# Designing a minibinder against dihydrofolate reductase

The target is dihydrofolate reductase from an unclassified Spiroplasma.

Target sequence: MVILVWAMDKNGVIGKDNKLPWCLNQELQYFKEVTIGKTILMGRKTFASLKVKPLSQRKTIVVSWNPNYEFNHPDVTVSNDLEGILKQYEHSCDDLYVCGGALIYQIAIPYASKLFVSLINDSYGGDTYFPEIDFHQFKEISKKQYDKFVGLIYERKVTNE

Starting binder sequence: QTAKQIADKLLALVKHDSDGDLKEMVPMMKPAMRVQIRQLKKEGYPKSFVKEVDSLYKEYLKELEEALAAQ

This is the structural model for those sequences.
Amino acid sequence: MVILVWAMDKNGVIGKDNKLPWCLNQELQYFKEVTIGKTILMGRKTFASLKVKPLSQRKTIVVSWNPNYEFNHPDVTVSNDLEGILKQYEHSCDDLYVCGGALIYQIAIPYASKLFVSLINDSYGGDTYFPEIDFHQFKEISKKQYDKFVGLIYERKVTNE
Amino acid sequence: QTAKQIADKLLALVKHDSDGDLKEMVPMMKPAMRVQIRQLKKEGYPKSFVKEVDSLYKEYLKELEEALAAQ
């Protein structure tokens, strides 16, 4: 199953100057709880922005189309075949958690069966937005209020069932 | 939303996620545009609109390839 995980403000902002525009420890803890023990996928730029690389207790796939990019770690795999990976997981019993950035999300949306969305309770200035997604293709299956964000879970609607 | 607006949004994402590095932008553009064209078809956009978007993507890719070759 392909699963997208992101946090955004009320305007869809996901980043500013290659960083999160907010600092919310509760949301960072929520992200950890959702992804720990899982296989995660992110673009090279997002991976480079991590303070500690890789995130502990997760198998990480880093997508880079730069032929010279390398990262030597037993829990990290570098790949240039994003579409092949997405196709592999789309109908698999194994889960792939897609964690950004914006282009990676845009490419992954057609493959996604499930969305974990953290809606930050405020509006921020930013330079990076979550790509256009038709939420009518998804149904909300969970909504949980936290102090400064709402945790939403969506599933893709099943056609002809 | 126009075909040009759709095409420009994808190019802007590719530029942003590559930090403008042509060696990364060119190979990123091909899979990105392929997925987008497939998605527009699935969303039921008219064939002429999809063709217009695809033509813009191919023009942008050619421009990027020429820029890379000139480095």

None of these binders has been made or assayed, and every structure and outcome here is a computed prediction.

## The helices facing the target's W65 and L103

What happens when the starting binder, our baseline, takes E24T and P27Y in its second helix?

Prediction: The mutant is far inferior by the score. In the baseline, E24 forms a salt bridge with target R44, hydrogen-bonds to S64 and lies against W65 and N66, while binder P27 rests on W65. The mutant cannot be placed reliably on the target. Threonine is probably too short to sustain that network, and it lacks the charge, but the tyrosine may share the blame.

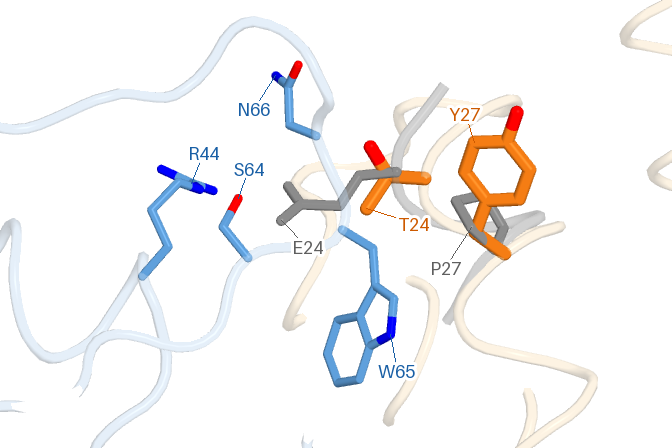
E24T and P27Y near target R44, S64, W65 and N66, with old side chains gray, new ones orange and target residues blue. Each close-up shows one of several predicted models, with close polar atoms joined by dashes; some don't hold up in repeat predictions, and the text doesn't count them.

What about two aromatic rings, L10Y in the first helix and M28F in the second?

Prediction: The pair is very harmful. Binder L10 only grazes target L103 and Q106, and M28 lies against target W65. With the rings in place, no dependable binding arrangement emerges. Their bulk may be hard to accommodate, though either mutation could be responsible.

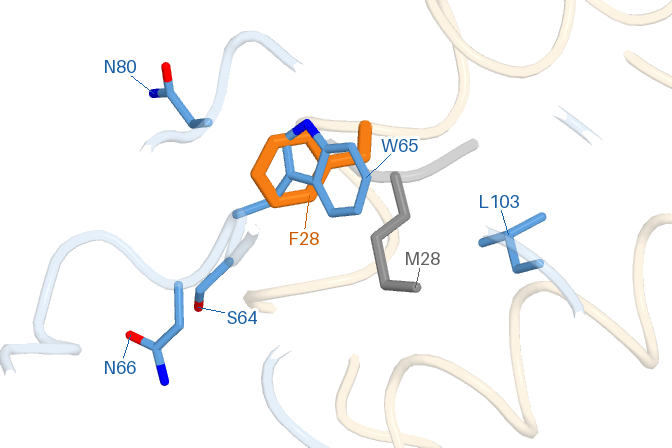
M28F, overlaid on the earlier design's pose, near target W65, N66 and L103.

How does the binder respond to L13I in the first helix with A32L in the second?

Prediction: The mutant is about level with the baseline. Binder L13 touches target A102, L103 and Q106, and isoleucine keeps the first two. Residue 32 trades target I107 for Q106, while binder V14 leaves L103. The packing seems to rearrange without net benefit, and neither mutation is kept.

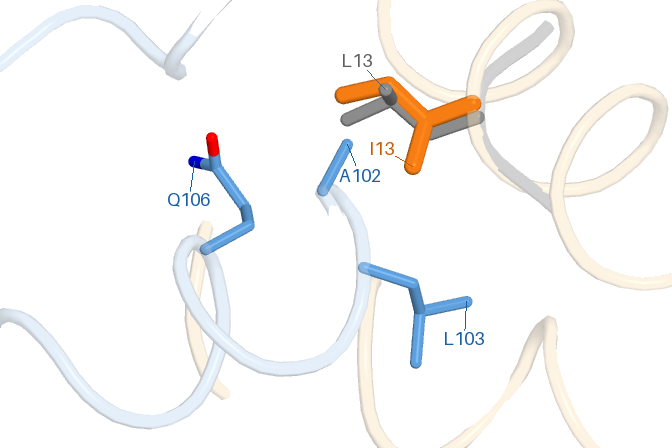
L13I beside target A102, L103 and Q106.

Suppose we shorten a side chain on each helix, with D17A and M28V?

Prediction: The pair is harmless, and the baseline stays. Alanine gives up the hydrogen bond from D17 to the backbone of target L103 but still touches that residue, and valine still reaches target W65. Binder H16 and P31 lose their packing against target T128 and W65, respectively, with little apparent consequence.

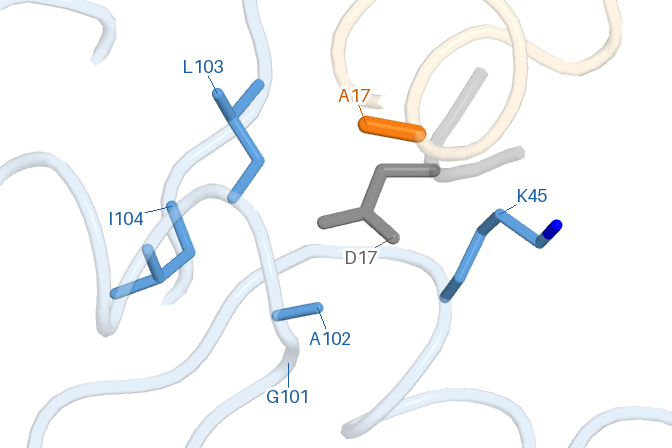
D17A near target K45 and the stretch from G101 to I104.

What does Q39F do, farther along the second helix?

Prediction: It makes little difference and is not kept. Glutamine rests against target P110, whereas phenylalanine finds no lasting partner. Binder R38 also loses its salt bridge to target E83, which suggests that this edge of the interface is forgiving.

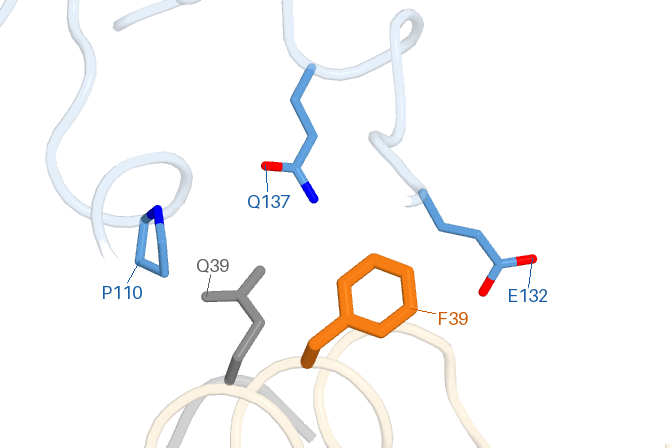
Q39F with target P110, E132 and Q137.

## The polar contacts

How do K9N and D17E, both in the first helix, compare with the baseline?

Prediction: The mutant is superior by the score. Binder K9 has no stable contact, but asparagine hydrogen-bonds to target Q106, a natural pairing of two amides. Residue 17 stays against target L103 and exchanges its hydrogen bond there for a backbone hydrogen bond with target R44. We cannot divide the credit, and both mutations enter the baseline.

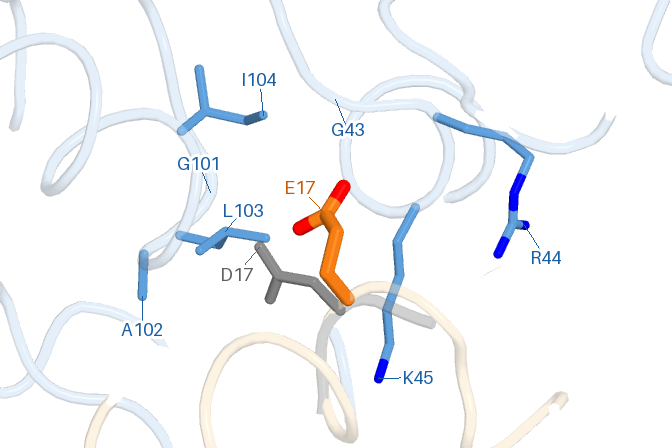
D17E among target R44, K45, L103 and I104.

What follows from Q1Y at the binder's N-terminus and D19Q in the loop between its helices?

Prediction: The pair is harmful. Tyrosine turns a glancing contact with target E132 into packing and a hydrogen bond. Glutamine still touches target K45, but the salt bridges from D19 to R44 and K45 disappear, as does binder E17's backbone bond to R44. Losing a negative charge beside this basic pair plausibly outweighs the gains.

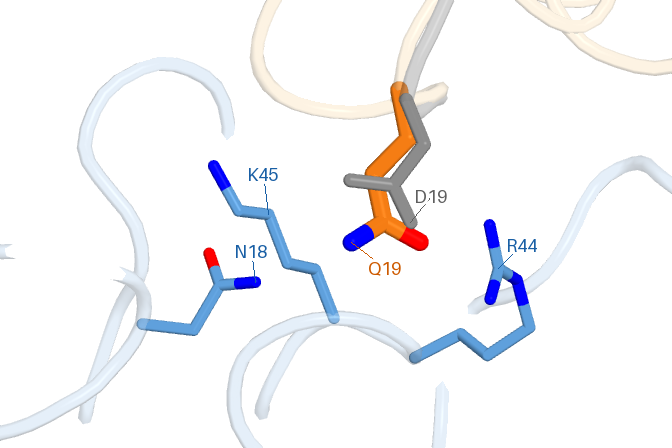
D19Q near target N18, R44 and K45.

What if P31D replaces a proline within the second helix?

Prediction: This mutation is helpful and joins the baseline. Proline simply lies against target W65, whereas aspartate hydrogen-bonds to it, and binder M28 now reaches target L103 as well. The gain belongs to this single mutation. It may come from the new contacts or from a more regular helix, since proline lacks the backbone NH used in helical hydrogen bonding.

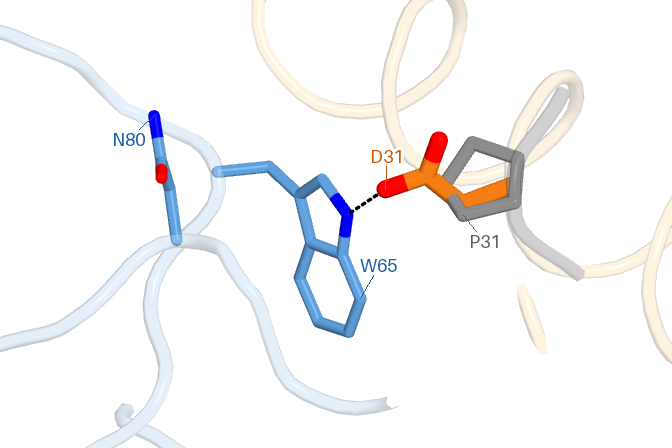
P31D beside target W65 and N80.

## The target's W65 loop and Q106 helix

On this baseline, how do two tyrosines, L10Y and M28Y, fare?

Prediction: By the score they are far inferior. Binder M28 spans target W65 and L103, while L10 is only marginally in contact. The mutant has no trustworthy pose from which to read contacts. As with phenylalanine, a rigid ring may fit poorly where methionine bends, but both mutants also carry L10Y, so the cause stays open.

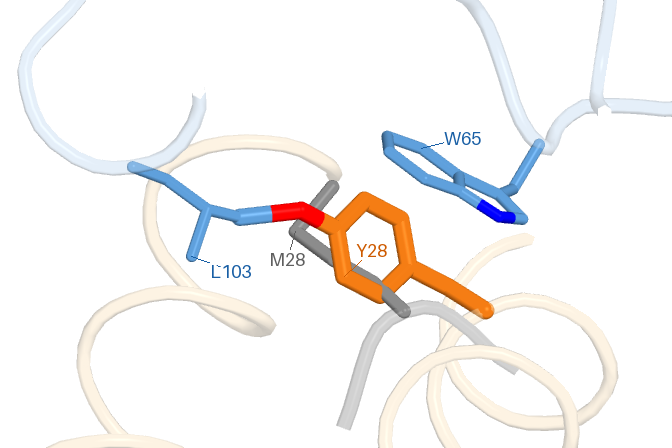
M28Y with target W65 and L103.

What does E24H do by itself?

Prediction: It is very harmful. Glutamate ties together target R44, S64, W65 and N66, including a hydrogen bond to the W65 backbone. Histidine holds none of these steadily, the binder shifts, and binder H16 loses its hydrogen bond to target T128. A carboxylate that both pairs with arginine and accepts hydrogen bonds appears to anchor the second helix.

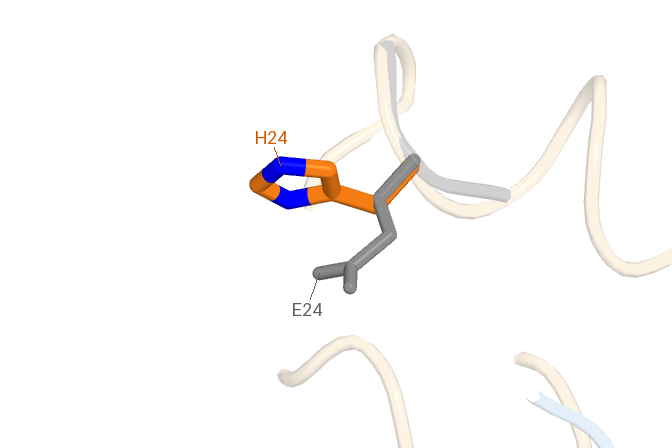
E24H, with the old binder overlaid on the new pose and no target residue near enough to draw.

And if Q36E turns an amide of the second helix into an acid?

Prediction: The change is harmless, though it is not adopted. Glutamine just brushes target Q106, while glutamate packs against it and forms a hydrogen bond. An added bond need not be a net gain, perhaps because a charged group must shed water to make it.

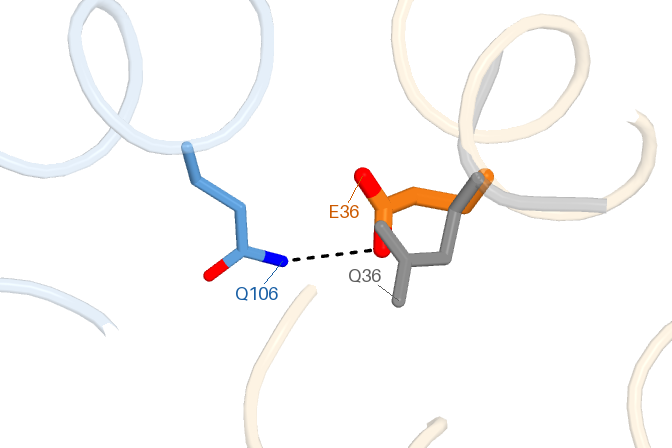
Q36E beside target Q106.

How does the first helix take L10H together with H16F?

Prediction: The mutant is far inferior to the baseline. Histidine 10 makes fuller contact with target Q106 than leucine does. Phenylalanine 16 keeps the backbone bond to target K45 and leans on that residue, but loses the hydrogen bond to target T128. These modest changes do not readily explain so large a drop. Possibly L10 supports the binder's own fold.

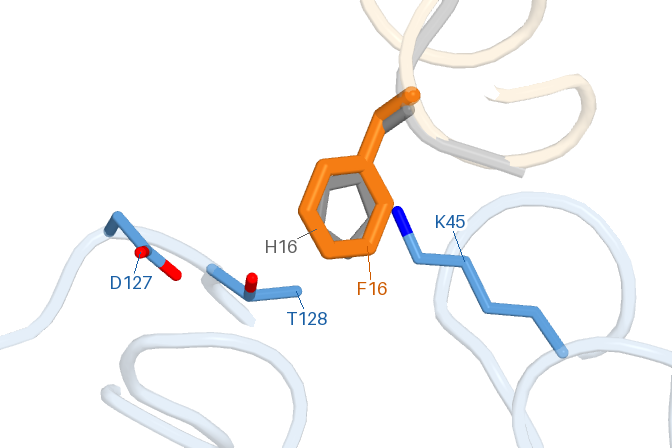
H16F near target K45, D127 and T128.

What about L13H paired with M28Y?

Prediction: This combination is very harmful. Binder L13 covers target A102, L103 and Q106, and M28 meets the same L103 from the other helix. The mutant's placement is uncertain. Putting a polar ring and a bulky ring into this largely nonpolar contact may disrupt it, although their effects cannot be separated.

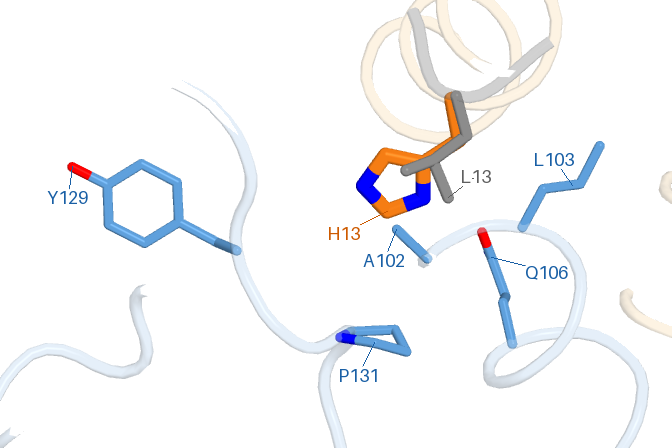
L13H near target A102, L103, Q106 and Y129.

## The target's R44, K45 and neighboring surfaces

What comes of H16N in the first helix and V35I in the second?

Prediction: The mutant is superior by the score and becomes the baseline. Asparagine keeps the backbone bond to target K45 without the bond to T128, so the latter looks dispensable. Isoleucine, like valine, sits against target E83 and I107, with slightly more nonpolar surface to offer. Elsewhere, binder E17 reaches target I104, and target R44 gains a backbone bond from binder S18 and packing from E24 while losing its salt bridge to D19. This resettling may explain the gain, but neither mutation can claim it alone.

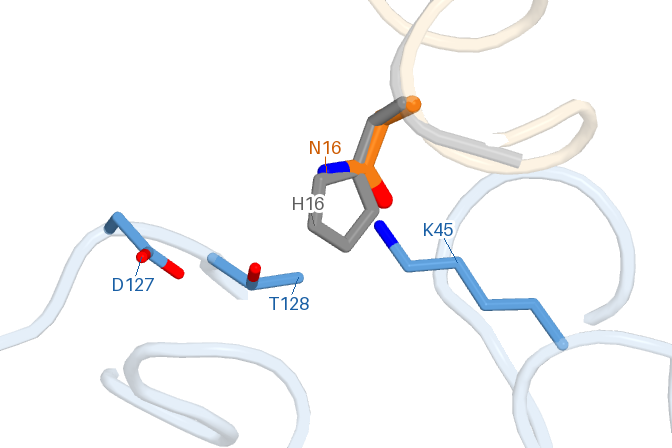
H16N near target K45, D127 and T128.

How does E24H behave on this baseline, accompanied by R38H on the same helix?

Prediction: The pair is harmful. Histidine 24 touches and hydrogen-bonds to target N66, but gives up glutamate's contacts with R44, S64 and W65. Histidine 38 loses arginine's salt bridge to target E83 and finds no replacement. Binder E17, S18 and P27 also lose contacts, consistent with E24 holding the wider interface in position.

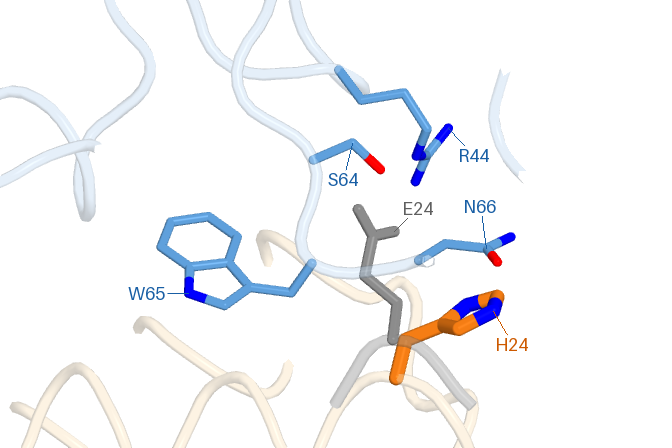
E24H with target R44, S64, W65 and N66.

What if S18Y, at the end of the first helix, comes with M28V?

Prediction: The result is far inferior by the score. Tyrosine lies against target R44 and W65 but loses serine's backbone bond to R44. Valine keeps target W65 and lets go of L103, while binder E17 loses L103 and I104. Because M28V is tolerated alongside D17A, suspicion falls on the tyrosine as a wedge. In that earlier baseline, however, M28 has no L103 contact to lose.

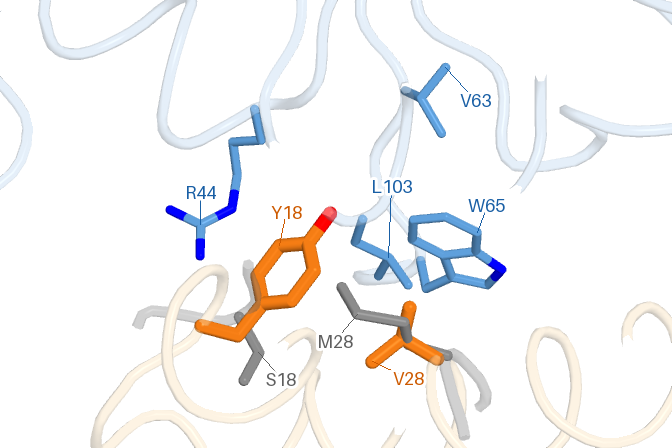
S18Y and M28V with target R44, V63, W65 and L103.

What is the effect of a negative charge in the first helix, through N16D?

Prediction: The effect is neutral, and asparagine stays. Aspartate preserves the backbone bond to target K45 and adds a salt bridge with it. That lysine already pairs with binder D19, so a second acid may have little to add.

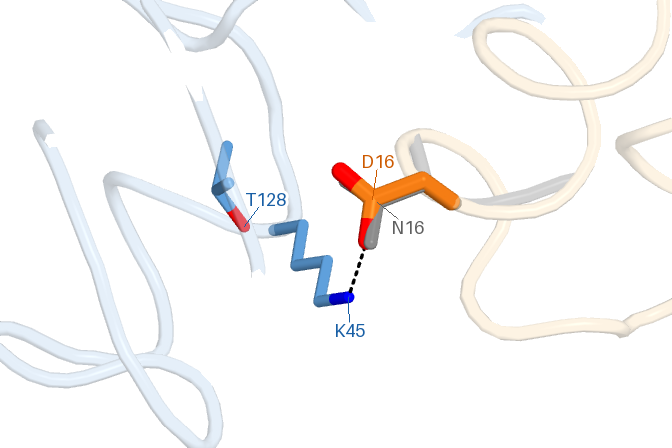
N16D beside target K45 and T128.

How do L13V and M28R, one on each helix, fare together?

Prediction: They are very harmful. In the baseline both residues touch target L103, with M28 also against W65, but the mutant yields no reliable complex. Valine shortens one nonpolar side chain and arginine brings a charge to a hydrophobic surface. Either could account for the loss.

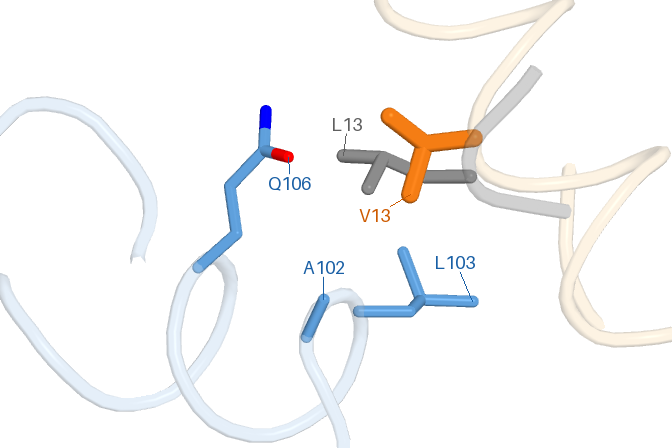
L13V beside target A102, L103 and Q106.

## The whole interface

The best design carries K9N, H16N, D17E, P31D and V35I. It is far superior to the start by the score, and its interface is modelled with confidence.

Final sequence: QTAKQIADNLLALVKNESDGDLKEMVPMMKDAMRIQIRQLKKEGYPKSFVKEVDSLYKEYLKELEEALAAQ

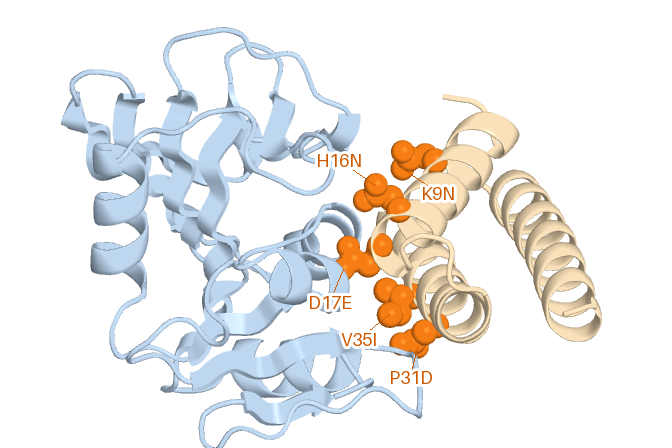
The final complex, with the target pale blue, the binder pale orange and side chains that differ from the start as orange spheres.

So what does this target want from a binder? The predictions most clearly favor glutamate at binder position 24, engaging target R44 and the stretch from S64 to N66. They favor aspartate over proline at 31, where it hydrogen-bonds to target W65. From paired mutations, and so less certainly, they favor an acid at 19 beside target K45, and nonpolar, nonaromatic side chains at 13 and 28 around target L103, with leucine and methionine in the best design.

The predictions also favor binder N9 with E17, which meet target Q106, L103 and I104, and binder N16 with I35, which meet target K45, E83 and I107. Binder R34 and R38 pair with target E83, though the R38 bridge seems expendable. Extra polar contacts from positions 16 and 36 bring no clear predicted benefit.

The changes to avoid are replacing E24, neutralizing D19, putting rings at 10, 18 or 28, phenylalanine at 16, histidine or valine at 13, and arginine at 28. Apart from E24H, these appear only in pairs, so the predictions count against the combinations more firmly than against any one mutation.